# Reading a minibinder's interface with L-threonylcarbamoyladenylate synthase

The surface covered by this 70-residue minibinder is a patch of hydrophobic strand residues bordered by loops rich in lysine, arginine and serine. It belongs to the target, L-threonylcarbamoyladenylate synthase from Mollicutes. All structures and binding outcomes here are computational estimates, and none has been measured.

Target sequence: MLKDHEENKAIELLKQNKIIILPTDTIYGLSAVYTLENEKEINRVKKADLNKRLIILISSLDQLQDVDVVDETDKELLLSERPTTVIFKTKDSSIAVRLVKRQDIKNIINKVGPIISTSVNFHKSKPLKTKVDLENFNKDIVVFFDKELNASASRIYDSINKKYIR

Starting binder sequence: MKLDKKKLEEFLKEVQEYSDKTPGRNFDYSKIFGLFDKYDIDVEDFFETYPGIVDKNPHMNEVVDLYMNH

In silico complex, binder last:
């Protein structure tokens, strides 16, 4: 668990539209407040397609109204005991959303709103896991490290096709 | 994975046709996952068998990132 001063520092940086590295329930993630500009900047940092969509983390079901979802059917799956990503319909496309379980990250998201999260790696590389590798990824990005994460990947439910992908 | 070669070719053709018509952020995850389902192709087995597809199709790269890295 992150300490209180670490949560406060993360909130401060996120409110400034900075990209930071946070632990999640599964892996360490490049994280920023959910905006189109921040999503493009994360992709630029990863040397990936600027238009690539990334997973959105929320802290409560109420925050679904803060993302572009037009059909909230199946939203209760976000509350599943196992971390579960749900693909929801948007106006012209779809979006992948997960509700965070760890309380320290919930506290952050409660204060800043939904955040983008994606693996810490360059395009086509494996996600970084160790403190040293995460800190060496990009000198301009602050890393919030508590321990190495070895959790299983989230389940993925497609709310449009009504099917578990994983 | 043992896929019918014709079935795989039809799948890849349909994926490419969708990608060609859907530039940028209009890409819908569910369309690609629906094609995997239509052709009865296991997603993980496919990407393990054909990892080079991600260099050729940015939508397939986005799909594998969602599937493998979250």
């Amino acid at each position: 668990m992150l300490k209180d001063h670490e949560e406060n520092k993360a909130i401060e940086l996120l409110k400034q539209n900075k990209i930071i590295i946070l632990p999640t329930d599964t892996i360490y993630g490049l994280s920023a407040v959910y905006t189109l500009e921040n999503e493009k900047e994360i992709n630029r940092v990863k040397k990936a397609d600027l238009n690539k969509r990334l997973i959105i983390l929320i802290s409560s079901l109420d925050q679904l109204q803060d993302v572009d979802v037009v059909d909230e059917t199946d939203k209760e799956l976000l509350l599943s005991e196992r971390p579960t990503t749900v693909i929801f319909k948007t106006k012209d496309s779809s979006i992948a959303v997960r509700l965070v379980k760890r309380q320290d990250i919930k506290n952050i998201i409660n204060k800043v709103g939904p955040i983008i999260s994606t693996s810490v790696n360059f395009h086509k590389s494996k996600p970084l896991k160790t403190k040293v590798d995460l800190e060496n990824f990009n000198k301009d990005i602050v890393v919030f490290f508590d321990k190495e994460l070895n959790a299983s990947a989230s389940r993925i439910y497609d709310s449009i096709n009504k099917k578990y992908i994983r | 994975m043992k896929l019918d070669k014709k079935k795989l070719e039809e799948f890849l053709k349909e994926v490419q046709e969708y990608s060609d018509k859907t530039p940028g952020r209009n890409f819908d995850y569910s369309k690609i996952f629906g094609l995997f389902d239509k052709y009865d192709i296991d997603v993980e087995d496919f990407f393990e068998t054909y990892p080079g597809i991600v260099d050729k199709n940015p939508h397939m790269n986005e799909v594998v990132d969602l599937y493998m890295n979250h």

The binder's loop around Arg25 and Phe27 runs past target Arg53 and Ser93. Its helix 2 sets Tyr29 and Phe33 against target Ile87, while helix 5 and the C-terminal His70 reach from target Lys52 to Arg166. Each step mutates the working design, the best so far, and its mutations are kept only if the prediction improves.

## The binder's loop and helices

Step 1, R25Q, is predicted to be damaging. In the binder's loop, Arg25 lies against target Leu36 and Asn51 and forms a salt bridge with Glu39. The shorter, neutral glutamine only grazes this area, and binder Glu62 also loses its polar bonds to target Arg53. Both reach and charge probably matter at position 25.

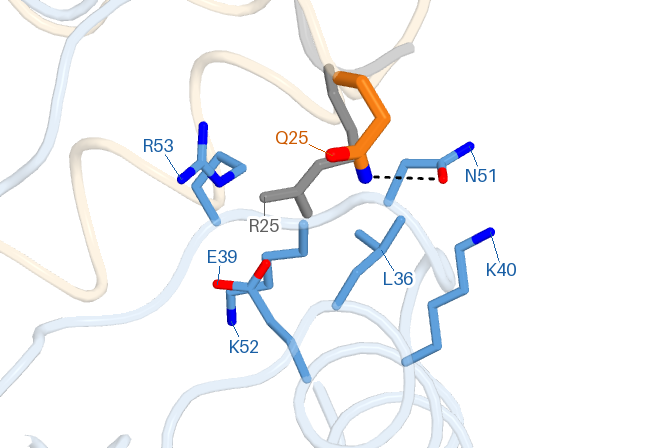
R25Q beside target Leu36, Glu39 and Asn51, with the old side chain gray, the new one orange and target residues blue. These views use one predicted model apiece and draw its polar contacts as dashes; the text follows the consensus of the predictions, so the two can differ.

Step 2 makes F33Y+E62K, and the design is predicted to bind far worse. Binder Phe33 normally rests on target Ile87 and Ile165, while Glu62 pairs with target Arg53. The mutant cannot be placed reliably, so its contacts are unknown. A hydroxyl among isoleucines or a positive charge beside arginine could each be costly.

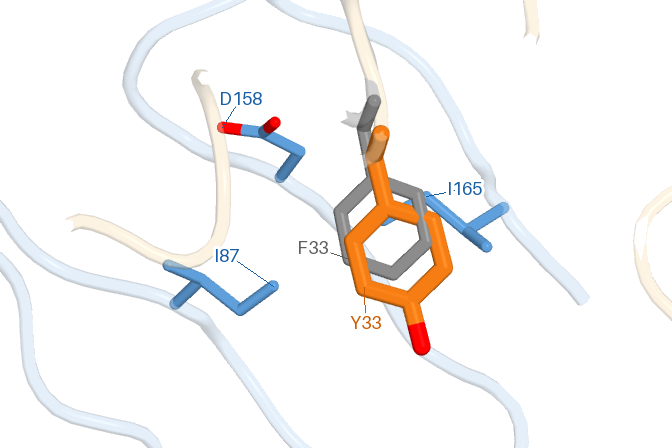
F33Y with target Ile87, Asp158 and Ile165.

With D65L in step 3, the modelled interface deteriorates. Asp65 on binder helix 5 forms a salt bridge with target Lys52. Leucine touches that lysine and target His123 but cannot pair with a charge. New contacts from binder Leu66 and Asn69 apparently do not make up the difference.

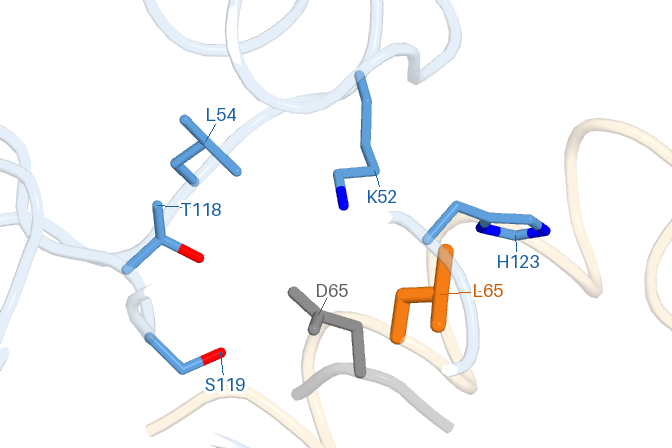
D65L near target Lys52 and His123.

Step 4, D28L+L66Y, is predicted to bind more weakly. In the binder's loop, Leu28 stays against target Ser93 but lacks aspartate's hydrogen bond to Ser94. On helix 5, the bulkier Tyr66 keeps target Ala96 while exchanging Ile87 for Leu54 and Ile55. Binder Tyr29 also leaves Ile87. Either the missing bond or the rearranged packing could be responsible.

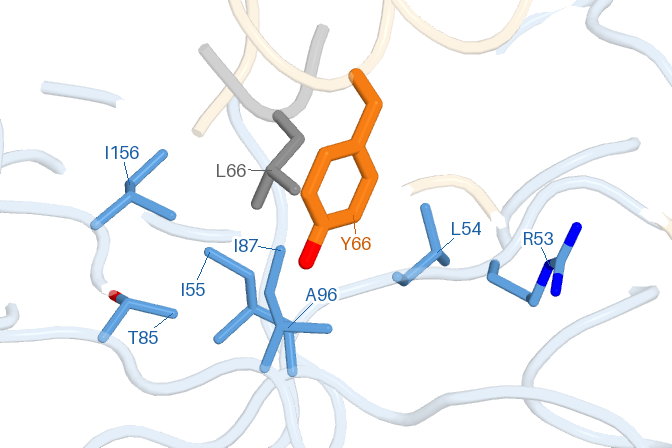
L66Y among target Leu54, Ile55, Ile87 and Ala96.

In step 5, F33M+V54I is predicted to be severely damaging. The mutations replace the helix 2 ring that covers target Ile87 and Ile165 and enlarge the helix 4 valine beside target Lys124. No dependable bound arrangement emerges. Sharing that result with step 2 suggests that Phe33 matters, although neither step isolates it.

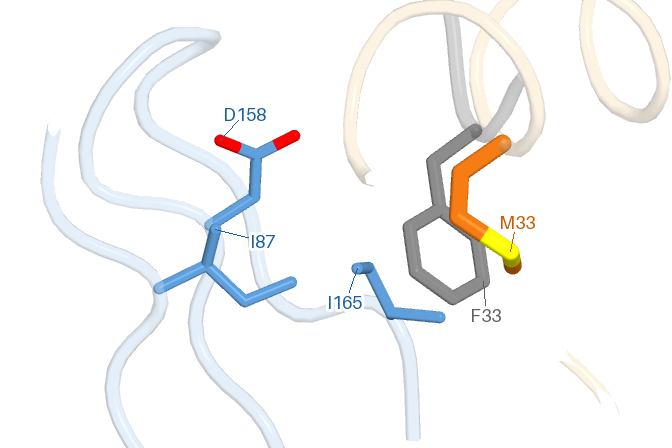
F33M facing target Ile87 and Ile165.

Step 6 introduces F27I+L66I, and predicted binding is worse. Binder residue 27 keeps its backbone hydrogen bonds to target Arg53 and Ser93 but no longer leans on Arg53. Binder Ile66 retains target Ala96 and loses Ile87. Isoleucine branches close to the backbone, which may suit either site poorly even though it is hydrophobic.

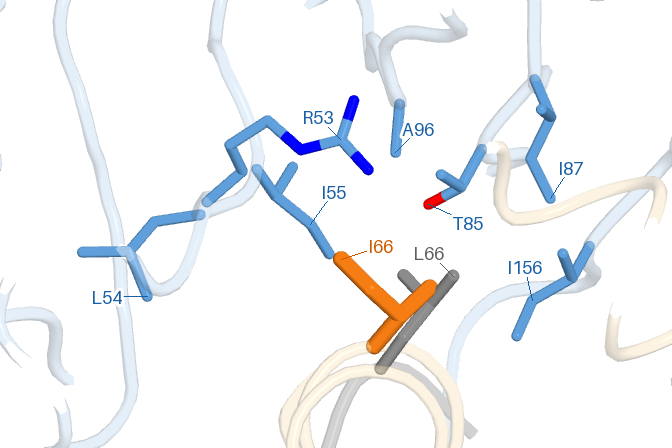
L66I with target Ile55, Ile87 and Ala96.

Y67M, step 7, is predicted to be tolerated, with essentially no change. On binder helix 5, methionine reproduces tyrosine's contacts with target Ile165 and Arg166, including the backbone hydrogen bond to Arg166. An aromatic ring therefore seems dispensable here. With no gain, the working design keeps Tyr67.

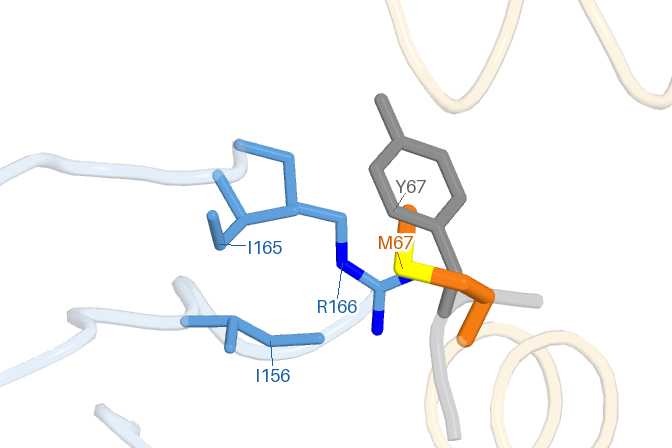
Y67M beside target Ile165 and Arg166.

Step 8, R25N+Y67A, is predicted to bind worse. Binder Asn25 makes a backbone hydrogen bond to target Arg53 but gives up arginine's contacts with Leu36, Glu39 and Asn51. Binder Ala67 holds the backbone bond to target Arg166 yet no longer nestles against it or Ile165. Backbone bonds alone seem not to replace the lost side-chain contacts.

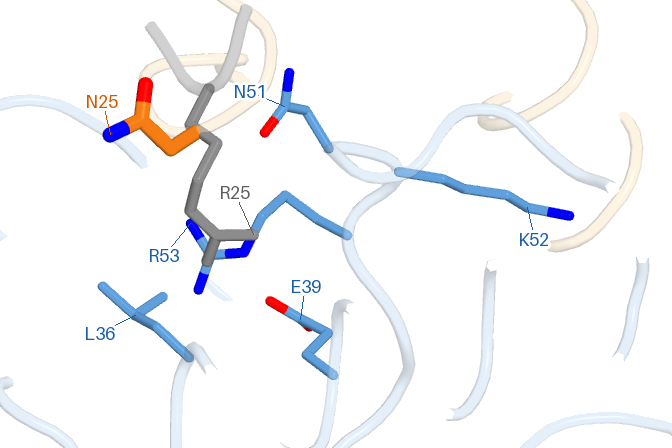
R25N near target Leu36, Glu39, Asn51 and Arg53.

The modelled interface deteriorates with R25L in step 9. Leucine still touches target Asn51, but the Leu36 contact and Glu39 salt bridge disappear. Target Arg53 also loses its contacts with binder Phe27 and its salt bridge with binder Glu62. Hydrophobic bulk appears to be a poor substitute for arginine's long, charged side chain.

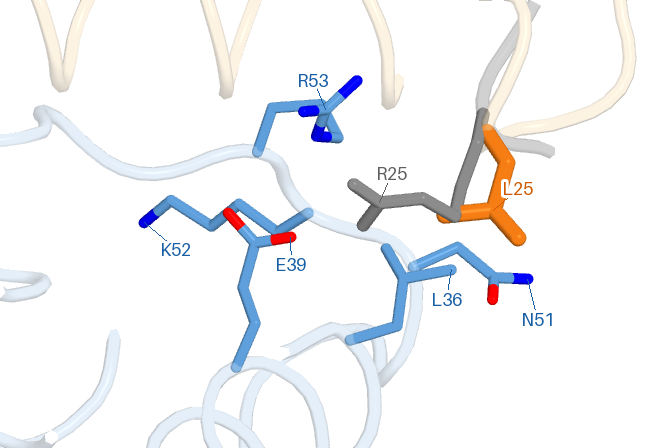
R25L with target Leu36, Glu39 and Asn51.

Step 10, R25L+N69L, is also predicted to bind more weakly. This time binder Leu25 reaches target Leu36, and Leu69 settles against target Ser119 and Pro127, which asparagine only skimmed. The added contacts do not rescue the design. As with every replacement of Arg25, the salt bridge to target Glu39 is missing.

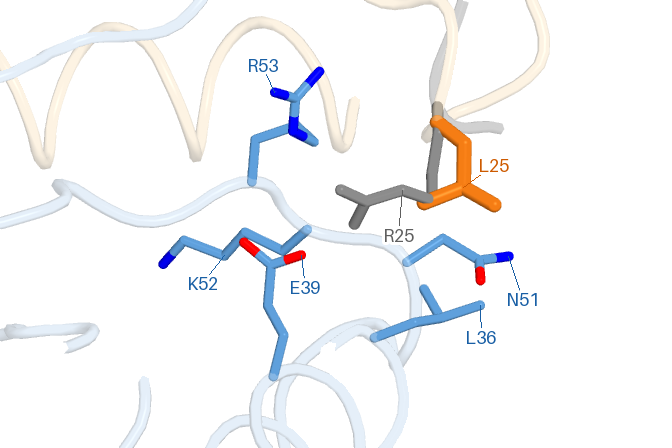
R25L amid target Leu36, Glu39, Asn51 and Arg53.

## The C-terminus, the loop and their neighbors

Step 11 makes F27L+H70N, which is predicted to be advantageous and becomes the working design. Binder Leu27 preserves the backbone bonds to target Arg53 and Ser93 without the ring's contact with Arg53. At the binder's terminus, His70 touched target Ile55 and Thr118 and bonded to the backbone of Ser154. Asn70 keeps Ile55 and hydrogen-bonds to target Thr85, Arg98, Ser154 and Arg166. An amide suits these polar neighbors, but either mutation could supply the gain.

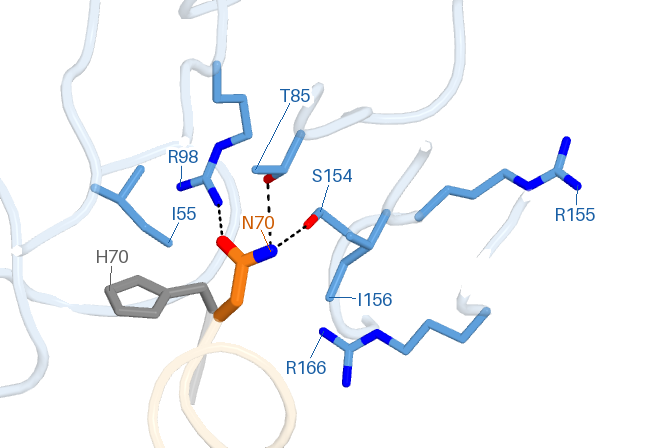
H70N among target Ile55, Thr85, Arg98, Ser154 and Arg166.

Against this new working design, L27I in step 12 is predicted to be damaging. Binder Ile27 keeps the backbone bond to target Ser93 but loses the one to Arg53, and binder Asn70 loses its bond to target Arg166. Since leucine and isoleucine are isomers, shape is the likely cause, consistent with step 6.

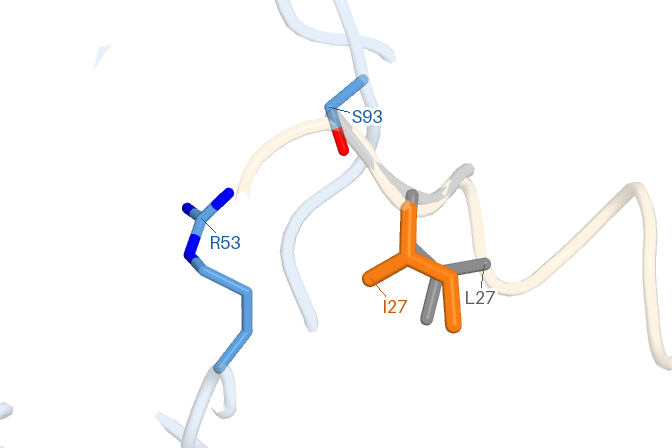
L27I with target Arg53 and Ser93.

Step 13, N26Q+S30I, is predicted to bind much more weakly. Binder residue 26 only brushes target Asp92 and Ser93 in either form. Ser30 on helix 2, however, hydrogen-bonds to target Asp158, touches Ile160 and bonds through its backbone to Asn161. Isoleucine merely presses against Asp158. Replacing a carboxylate's hydroxyl partner with hydrocarbon is the likelier problem.

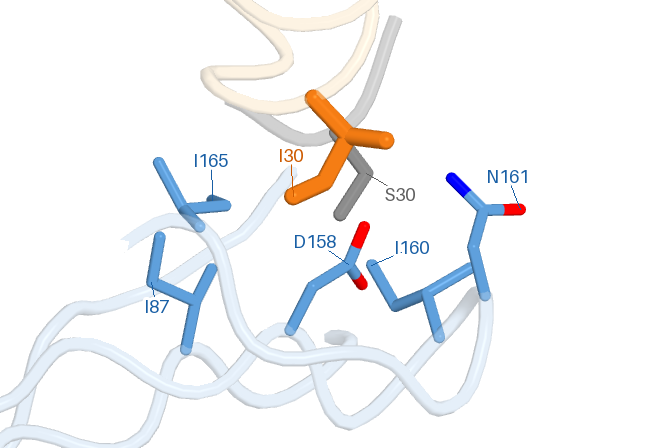
S30I beside target Asp158, Ile160 and Asn161.

With N26Y+Y67R in step 14, the modelled interface deteriorates sharply. Binder Tyr26 gains a backbone bond to target Ser93. Binder Arg67 keeps its backbone bond to target Arg166 but loses the packing against Ile165 and Arg166, and binder Ser30 loses its bond to target Asp158. A positive charge near Arg166 may be unfavorable, though its effect is not isolated.

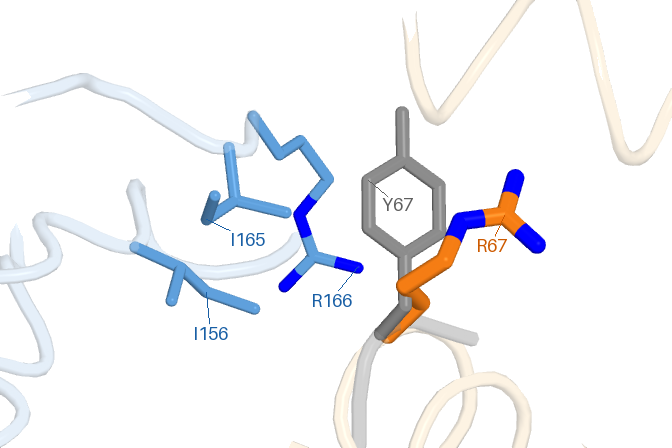
Y67R near target Ile156, Ile165 and Arg166.

Step 15, G24L+N70H, is predicted to bind more tightly, and both mutations carry forward. Binder Gly24 scarcely reaches target Asn51, whereas leucine lies against both Asp49 and Asn51. The restored His70 keeps target Ile55 and the backbone bond to Arg166, but lacks asparagine's other hydrogen bonds in this model. The new loop packing plausibly drives the gain, although the two mutations are not tested separately.

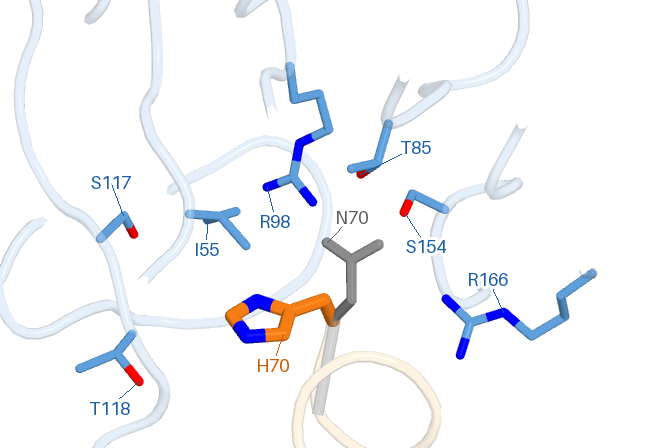
N70H with target Ile55, Thr85, Arg98, Ser154 and Arg166.

## Around the target's basic loops

Step 16 makes D28A+E62D, and the design is predicted to bind far worse. Binder Ala28 touches target Ser93 but cannot make aspartate's hydrogen bond to Ser94. Binder Asp62, one carbon shorter than glutamate, keeps target Lys52 while losing both the contact with Arg53 and the bond to its backbone. Binder Tyr29 also slips off target Ser94, Ile95 and Ala96, so the cost may be spread across several sites.

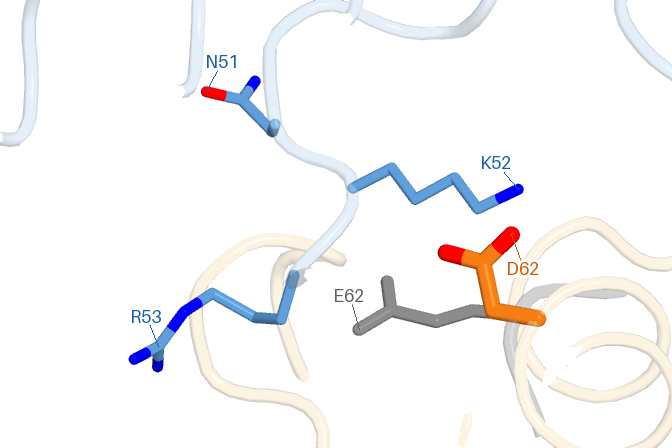
E62D beside target Lys52 and Arg53.

With E62N in step 17, the modelled interface improves, and Asn62 joins the working design. Like glutamate, it rests against target Lys52 and Arg53 and hydrogen-bonds to the Arg53 backbone, so the contacts do not explain the gain. Glu62's original salt bridge is already absent by this stage. A neutral amide, able to donate a hydrogen bond as well as accept one, may simply be a better partner for backbone.

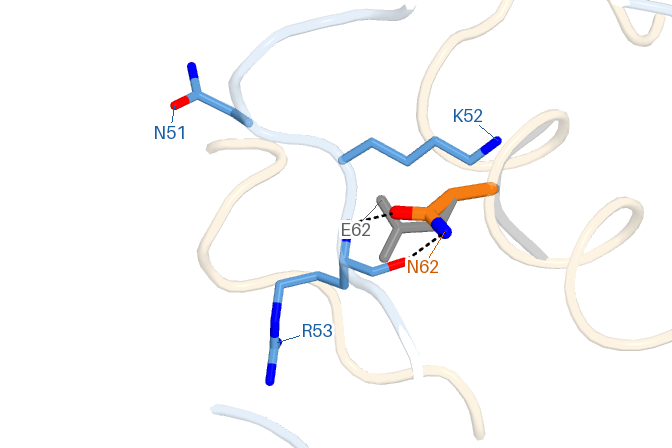
E62N with target Asn51, Lys52 and Arg53.

Step 18, N26I+L66Q, is predicted to be damaging. Binder residue 26 keeps its backbone bond to target Ser93. Binder Gln66 exchanges leucine's contact with target Ala96 for a hydrogen bond to the Arg53 backbone. That suggests nonpolar packing is worth more here, though Ile26 may contribute.

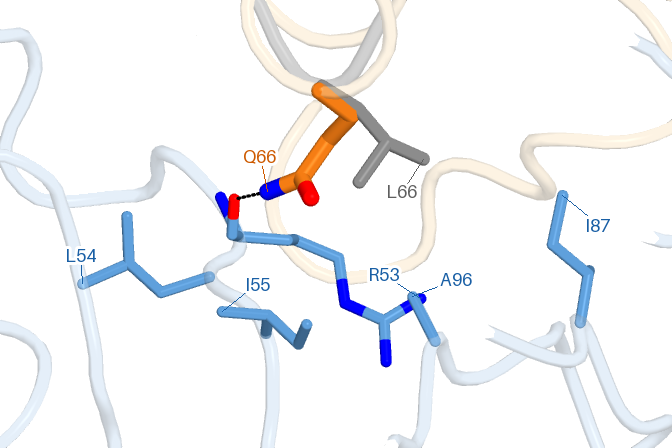
L66Q near target Arg53, Ile87 and Ala96.

D55E in step 19 leaves predicted binding about the same, so Asp55 stays. On binder helix 4, aspartate forms a salt bridge with target Lys124, whereas the longer glutamate makes only glancing contact. Binder Arg25 also loses a backbone bond to target Arg53. The Lys124 pairing thus appears to contribute little.

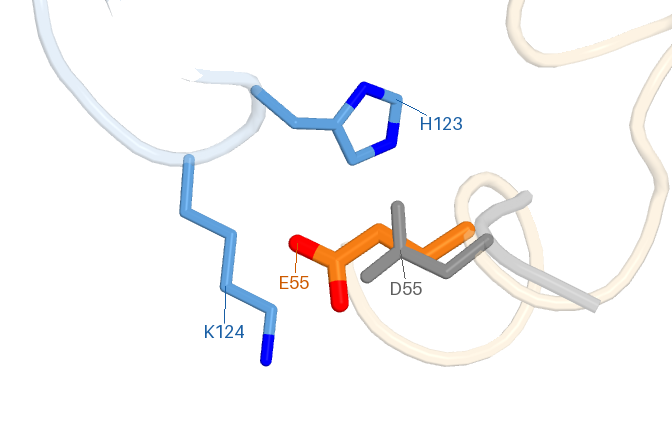
D55E beside target His123 and Lys124.

## The whole interface

The best design is the working design from step 17. It differs from the start by G24L+F27L+E62N, has a confidently modelled interface and is predicted to bind far better.

Final binder sequence: MKLDKKKLEEFLKEVQEYSDKTPLRNLDYSKIFGLFDKYDIDVEDFFETYPGIVDKNPHMNNVVDLYMNH

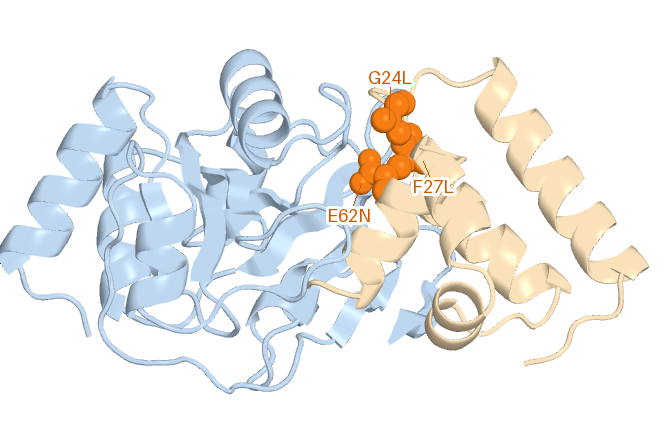
The final complex, with the target pale blue, the binder pale orange and the side chains changed by G24L+F27L+E62N as orange spheres.

In the binder's loop, the predictions favor a backbone that hydrogen-bonds to target Arg53 and Ser93, with leucine at 24, arginine at 25 and leucine rather than isoleucine at 27. Arg25 outperforms every replacement tried, although its salt bridge to target Glu39 is absent from the final model, so charge may not be the whole reason.

Over the target's strands, they favor hydrophobic binder side chains: Phe33, Leu66 and tyrosine or methionine at 67, alongside the unmutated Tyr29. Binder Asp28 and Ser30 provide small polar partners for target Ser94 and Asp158. The evidence for positions 24, 28, 30, 33 and 66 comes only from paired mutations and is less certain.

Beside target Lys52 and Arg53, the predictions favor asparagine at binder position 62 and aspartate at 65. Position 55 accepts either acid, and both histidine and asparagine at 70 appear in improved designs. The changes to avoid, by these predictions, are hydrocarbon in place of the polar partners at 28, 30 and 65, positive charge at 62 or 67, and substitutions at 33 or 66, even ones that look conservative.